Student: The target is the copper chaperone PCu(A)C from Sphingobium, with this sequence: MGLDISLARSSLIGVTIGYTLLLHNRGDRPARDIMVRGILGNAGAQQDALLRHFFGGETGMPLHSIVSIAPGETVRMTNELRLAQDEIVPVTMGERSLLVPIAAFDAHYRWGEDEEAPEGTGRTGRAFIVGQEQDPPAERLSPFRLDQGPRQFRRPAARAAAEVPPA

The starting design is a 67-residue minibinder: MRKELAELVKEQIEILIDFAEEELSEEQREKFYEFLREARAKGLFDDDNIQELLVELIQFLASLERN

Computed backbone of the complex, before any changes:
Amino acid sequence: MGLDISLARSSLIGVTIGYTLLLHNRGDRPARDIMVRGILGNAGAQQDALLRHFFGGETGMPLHSIVSIAPGETVRMTNELRLAQDEIVPVTMGERSLLVPIAAFDAHYRWGEDEEAPEGTGRTGRAFIVGQEQDPPAERLSPFRLDQGPRQFRRPAARAAAEVPPA
Amino acid sequence: MRKELAELVKEQIEILIDFAEEELSEEQREKFYEFLREARAKGLFDDDNIQELLVELIQFLASLERN
Repeated sequence: MGLDISLARSSLIGVTIGYTLLLHNRGDRPARDIMVRGILGNAGAQQDALLRHFFGGETGMPLHSIVSIAPGETVRMTNELRLAQDEIVPVTMGERSLLVPIAAFDAHYRWGEDEEAPEGTGRTGRAFIVGQEQDPPAERLSPFRLDQGPRQFRRPAARAAAEVPPA
Repeated sequence: MRKELAELVKEQIEILIDFAEEELSEEQREKFYEFLREARAKGLFDDDNIQELLVELIQFLASLERN
């Protein structure tokens, strides 16, 4: 599971992250009826609970439905995730307001070539930090600045520290 | 799962530390380094405590006075 960020924008209604999610079937059988949920969240005290509830299946927004991914195939899926203005919990530092958001995705699917007799189920999840690529380039992303008025952020990007398998 | 989540949190912490080092005044940076030293002495950088470090870091940054 890979993630590219195409858009990051702040406005009076909140923050929007436009993305392309990549799913690759590394198996030897088709994955069928793939359902992908996602969530966008703040860094902070509620982060651990948010990720546990999301990967536990209790929360998240349905984002994608794919009929089938053949063995060795990669599918690219594009959508947006949003934090409403009242959902944003920024990191404050003096007059600065910073956002270091987490985007998480969880894909559930069935295995097998027979649509009516599946050969079991599968699940894939991953979490990503979203921010800005630095200029000049550096190893780490920069946080989004929310204290400079509405804007479209330059060079939005994602990083995963490690793949987060579902439980 | 906790190891993977700890790595994610470590990356968030490093993003915030890098930003703070660049943006804080010399006086604020001195207080920041003292906070980091105390956090290390308390073992907050260990994987089991890294989420607590994130929370305390955010609280510390929020406590700094405006310039």

How does it sit on the target?

Tutor: Mainly through its first and third helices. On helix 1, L8 and Q12 rest against the target's I102 and I129, and Q12 hydrogen bonds to target Q47. Binder E11, E14 and D18 form salt bridges with target R140, while binder F19 and E23 meet the patch around target M93 and R96. Helix 3 runs past target G44, A45 and V91 to M93. All structures and outcomes here are computed, with no experimental confirmation.

Student: Can the first step, E to L at position 23 with A to Q at position 62, be regarded as beneficial?

Tutor: No, it is predicted to be detrimental, so the starting design stays. Leucine still touches target M93 and R96 but cannot make glutamate's salt bridge to R96. Position 62 keeps its hydrogen bond to target T92, which uses only backbone atoms. The lost charge pair is a plausible cause, though the replacements are not separated.

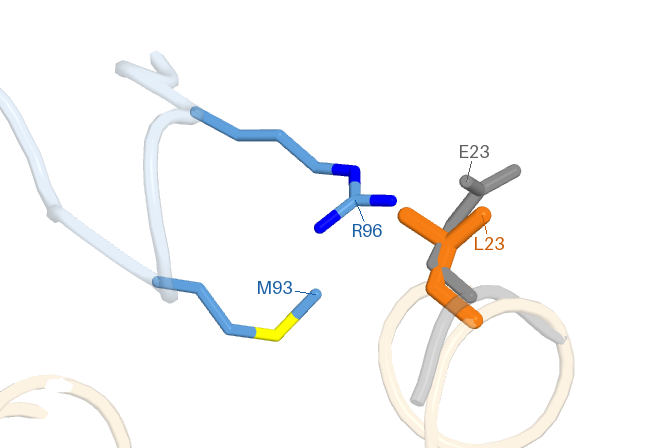
E to L at position 23 beside target M93 and R96, with the old side chain gray, the new one orange and target residues blue. Here and below, any dashes link polar atoms that lie close in one sampled model; the description keeps to bonds found in a majority of the models.

Student: How does E to L at position 11 with E to K at position 14 stack up against the best design so far?

Tutor: Roughly level in predicted binding, and neither is kept. Both helix 1 positions lose their salt bridges to target R140. Leucine only grazes the target, and lysine puts a positive charge beside that arginine. This suggests those bridges are dispensable.

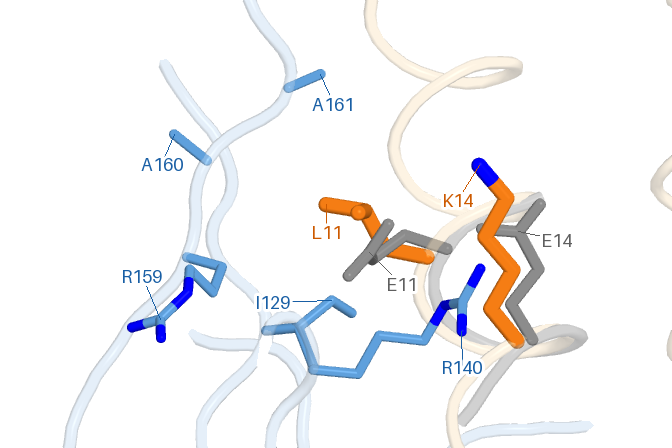
E to L at position 11 and E to K at position 14, near target I129, R140 and R159.

Student: Is it true that Q to N at position 12 with L to I at position 61 would leave binding unaffected?

Tutor: No, predicted binding drops sharply. Binder Q12 reaches target Q47, I102 and I129, and binder L61 lies against target M93. Asparagine is shorter and isoleucine branches nearer the backbone, so either might spoil the fit, but the variant cannot be placed reliably enough to tell.

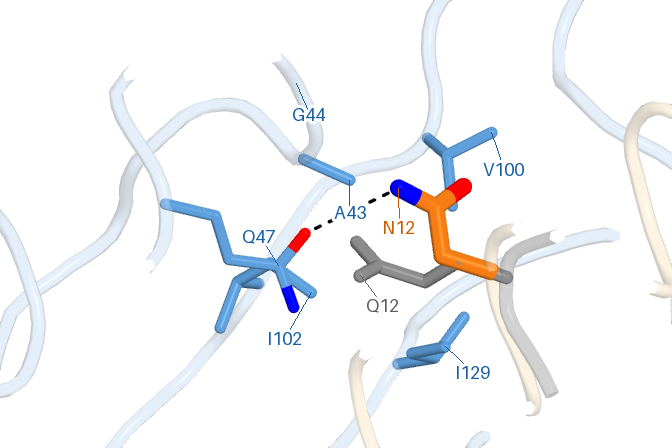
Q to N at position 12, with target Q47, I102 and I129.

Student: What happens to affinity with V to A at position 9 and L to F at position 64?

Tutor: Predicted affinity rises, making this the best design so far. Before and after, position 9 only brushes target Q47, and loop position 64 brushes target M93 and G94, so the local contacts don't explain it. Elsewhere, binder M1 moves from target V164 to R52 and F55.

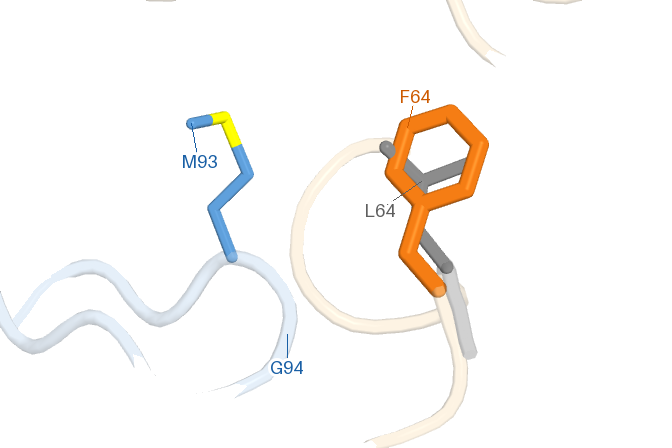
L to F at position 64, near target M93 and G94.

Student: Building on that, is E to H at position 23 with E to Y at position 65 beneficial?

Tutor: No, the prediction is weaker binding. Histidine retains a backbone hydrogen bond to target R96 but loses the salt bridge and the contact with target M93. Tyrosine, in the binder's tail, settles against target G94 as binder R66 leaves it. Again, the missing negative charge may matter.

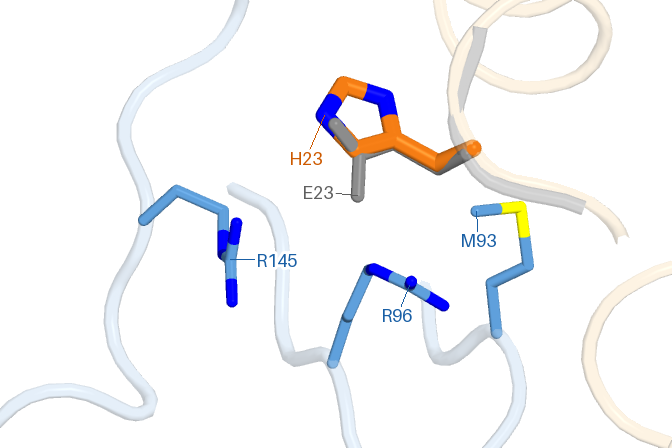
E to H at position 23, with target M93, R96 and R145.

Student: How does E to I at position 23 with E to F at position 65 compare?

Tutor: It is predicted to fall behind the best design so far. Isoleucine touches target M93 and R96 without the salt bridge or hydrogen bond, while phenylalanine lies against target M93 and G94. The added nonpolar contact apparently cannot make up for an acid facing that arginine.

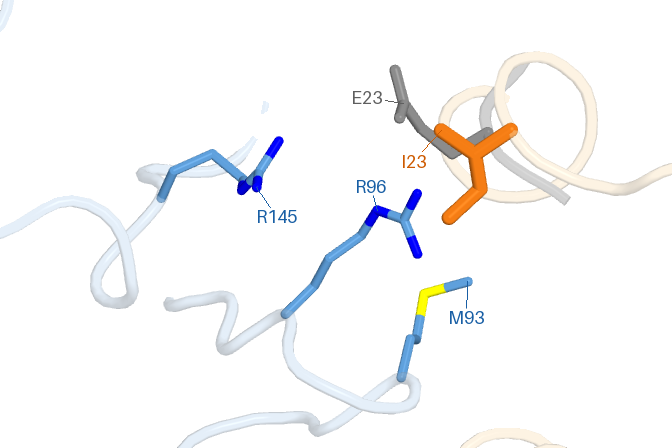
E to I at position 23, with target M93, R96 and R145.

Student: Would E to G at position 14 with Q to E at position 28 leave binding unaffected?

Tutor: No, modelled binding rises, and both are carried forward. Glycine gives up a salt bridge to target R140, and position 28, on helix 2, has no lasting target contact either way. Meanwhile, binder E11 pairs with R140 again, binder L5 meets target D48, and binder R2 no longer sits near the like charge of target R52. The benefit may therefore be indirect.

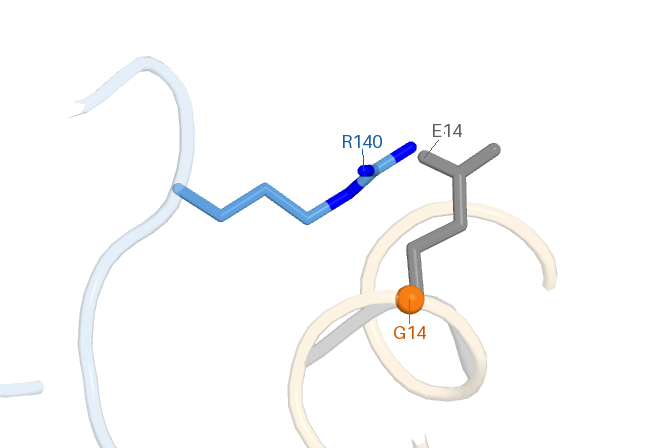
E to G at position 14, beside target R140.

Student: What happens to affinity with D to E at position 18 and I to R at position 58?

Tutor: Computed affinity falls steeply. The longer glutamate turns what is by now a faint contact with target R140 into a salt bridge. Arginine stays against target V91 and hydrogen bonds to the backbone of target A43 and V89. However, binder L8 loses target I102, binder Q12 loses target I129, and binder Q51 loses its bond to target G44. Perhaps accommodating a long, charged side chain disturbs the surrounding fit.

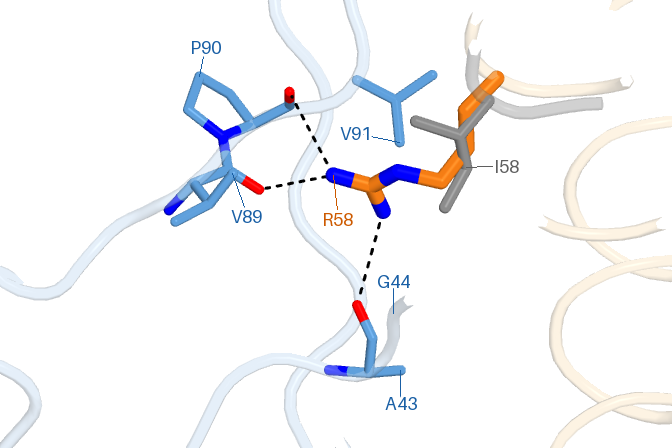
I to R at position 58, with target A43, V89 and V91.

Student: Can L to I at position 5 with A to T at position 9 be considered helpful?

Tutor: No, it is predicted to hurt binding. Threonine gains a hydrogen bond to target Q47, while isoleucine keeps target L51 but loses D48. Both new side chains branch next to the backbone, which helices tend to disfavor, so helix 1 may suffer.

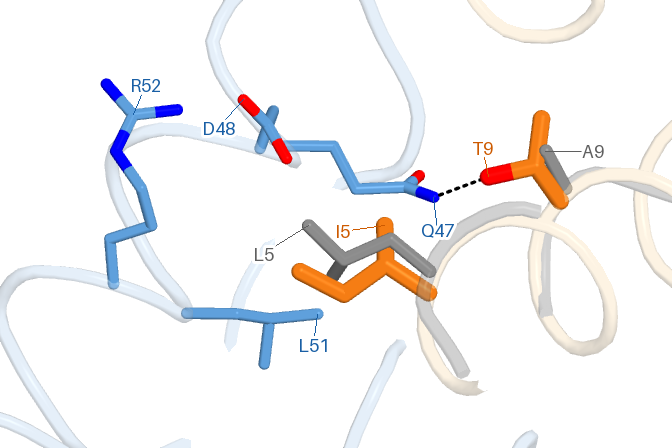
L to I at position 5 and A to T at position 9, near target Q47, D48 and L51.

Student: How does I to F at position 15 with E to W at position 23 stack up?

Tutor: Far behind in predicted binding, with no trustworthy placement on the target. Binder I15 fits against target R140, L141 and P143, and binder E23 pairs with target R96. Bulky rings might crowd either site, and tryptophan also removes the charge.

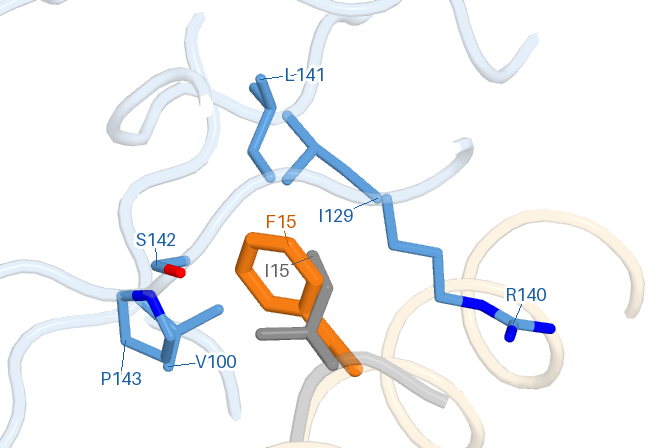
I to F at position 15, with target R140, L141 and P143.

Student: Is binding unaffected by L to F at position 5 with L to Y at position 61?

Tutor: No, it is expected to drop. Phenylalanine keeps target L51 and trades D48 for V164, while tyrosine reaches target V91 as well as M93. Binder M1, though, loses target R52 and F55, so the larger rings may gain contact at the expense of other residues.

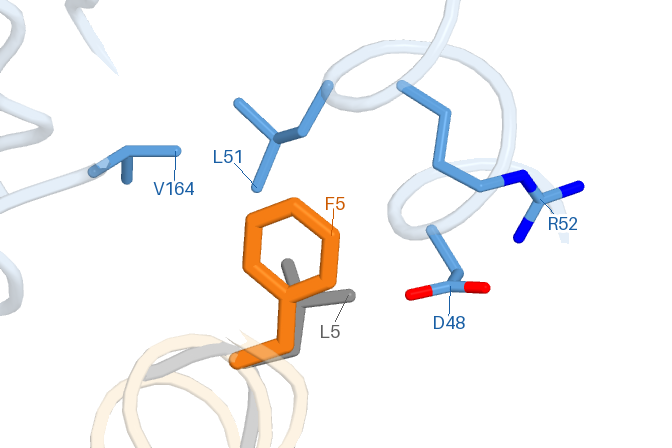
L to F at position 5, with target D48, L51, R52 and V164.

Student: What do M to L at position 1 and R to N at position 66 do to affinity?

Tutor: It falls greatly in the prediction. Methionine spans target L51, R52, F55 and V164, whereas the shorter, branched leucine retains only R52. At the other end, asparagine loses arginine's contact with target G94 and E95, and binder N67 loses its backbone hydrogen bond to E95. This step alone cannot say which end matters.

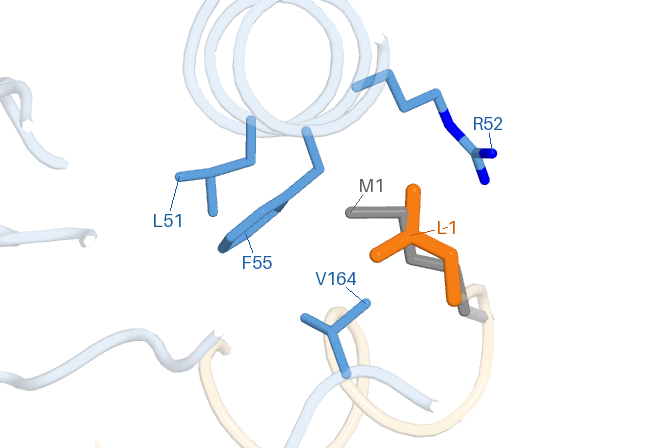
M to L at position 1, with target L51, R52, F55 and V164.

Student: Is Q to E at position 51 with L to K at position 54 beneficial?

Tutor: No, it is modelled as detrimental. On helix 3, glutamate lacks the amide that lets glutamine hydrogen bond to the backbone of target G44, and it puts a negative charge beside target D48. Lysine, like leucine, only skims target G44 and Q47. Repulsion between the acids is a reasonable suspect.

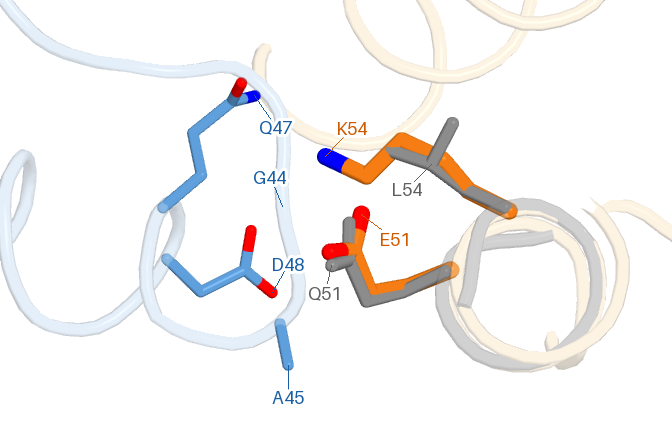
Q to E at position 51 and L to K at position 54, near target G44, Q47 and D48.

Student: How does E to R at position 4 with I to Y at position 15 fare against the best design so far?

Tutor: Its predicted binding is far behind. Arginine leaves target A162 and P165 to hydrogen bond with the backbone of E163. Tyrosine gains target I129 but loses P143, and binder E11 loses its own contact with I129. That fits the idea that a ring is awkward at position 15, although position 4 could contribute.

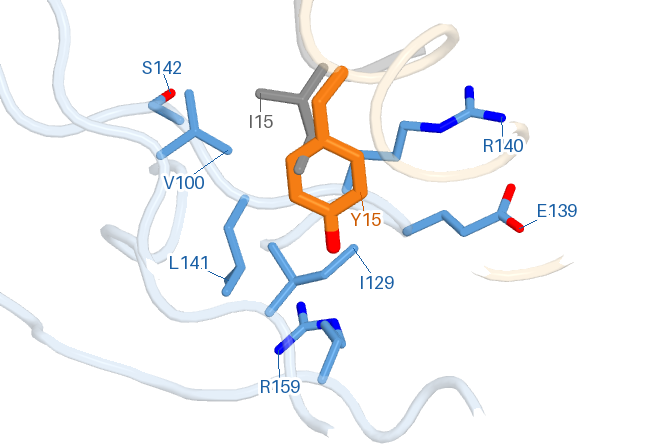
I to Y at position 15, with target I129, R140 and L141.

Student: Would A to G at position 9 with I to M at position 15 leave binding unchanged?

Tutor: Yes, predicted binding is essentially unchanged, and neither is kept. Glycine loses a marginal contact with target Q47. Flexible methionine retains isoleucine's partners and adds target V100, I129 and S142, while binder L8 loses target I102. Touching more residues brings no evident gain here.

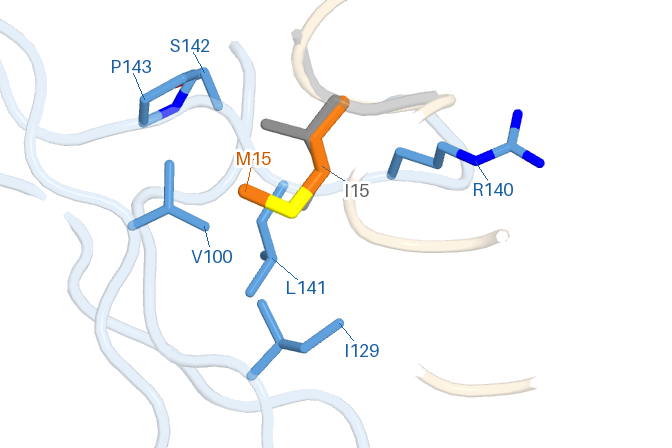
I to M at position 15, with target V100, I129 and R140 to P143.

Student: What happens to affinity with E to A at position 28 and R to N at position 66?

Tutor: Predicted affinity holds steady, and the best design so far stays. Position 28 remains off the interface, and the binder's tail again lets go of target G94 and E95. Since that loss is tolerated here, the earlier steep fall with this asparagine more likely comes from replacing binder M1.

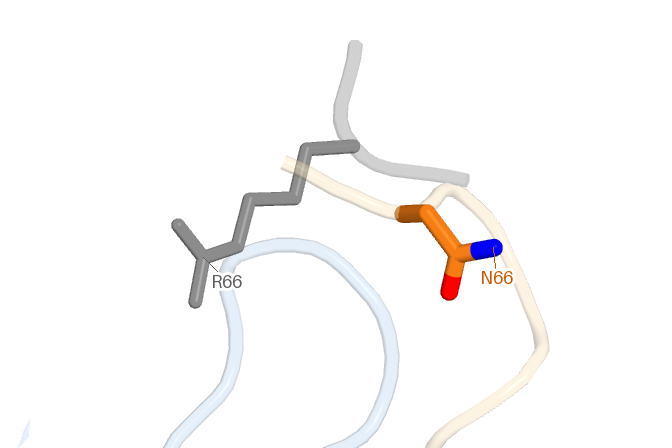
R to N at position 66, with the old binder laid onto the new pose and no target residue close enough to draw.

Student: Can I to A at position 50 with Q to S at position 51 be regarded as beneficial?

Tutor: Yes, predicted binding improves, and both are carried forward. Serine hydrogen bonds to target D48, replacing glutamine's bond to the backbone of target G44. A small hydroxyl plausibly suits that acid, consistent with glutamate's poor showing. Position 50 makes no persistent target contact before or after, but it could contribute indirectly.

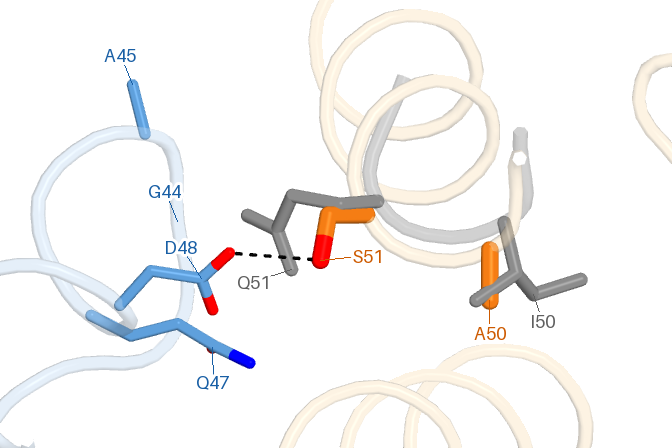
Q to S at position 51 and I to A at position 50, with target G44, A45, Q47 and D48.

Student: How does F to Y at position 19 with F to V at position 64 stack up?

Tutor: Roughly level in computed binding, so neither is adopted. Tyrosine keeps most of phenylalanine's packing, loses target R145 and hydrogen bonds to target R96, while binder E23 loses its backbone bond to that arginine. Valine rests more closely against target G94. The gains and losses may cancel.

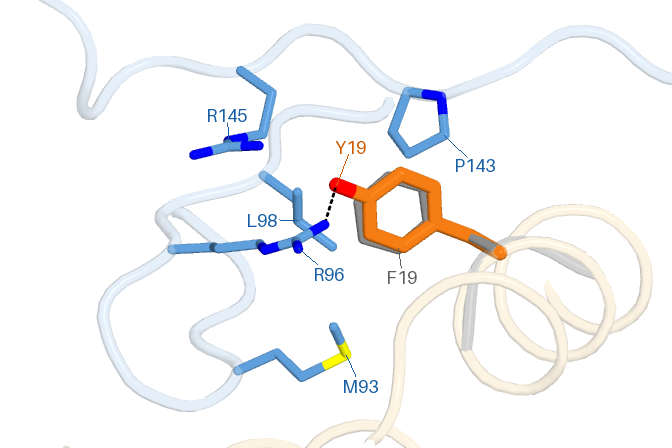
F to Y at position 19, with target M93, R96, L98, P143 and R145.

Student: Which design is best overall?

Tutor: The one combining V to A at position 9, E to G at position 14, Q to E at position 28, I to A at position 50, Q to S at position 51 and L to F at position 64. It is predicted to bind far better than the start, with a confidently modelled interface: MRKELAELAKEQIGILIDFAEEELSEEEREKFYEFLREARAKGLFDDDNASELLVELIQFLASFERN

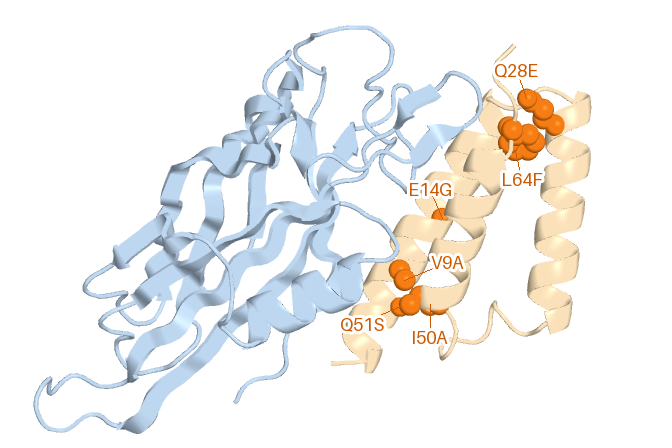
The final complex, with the target pale blue, the binder pale orange and side chains that differ from the start as orange spheres.

Student: So what does this target want from a binder?

Tutor: The predictions favor nonpolar packing along helix 1 and the residue leading into it: binder M1 and L5 against the target helix around L51, binder L8 against target I102 and I129, a nonaromatic isoleucine or methionine at position 15, and an aromatic ring at position 19. On helix 3, they favor keeping I58 and L61 against target V91 and M93.

Among polar residues, they favor glutamine at position 12 for target Q47, glutamate at position 23 for target R96, and serine at position 51 for target D48. The binder's salt bridge at position 14 and its arginine at position 66 appear optional.

They disfavor losing the acid at position 23, adding one at position 51, rings at position 15, arginine at position 58 and leucine at position 1. Because the replacements come in pairs, each of these preferences remains an inference.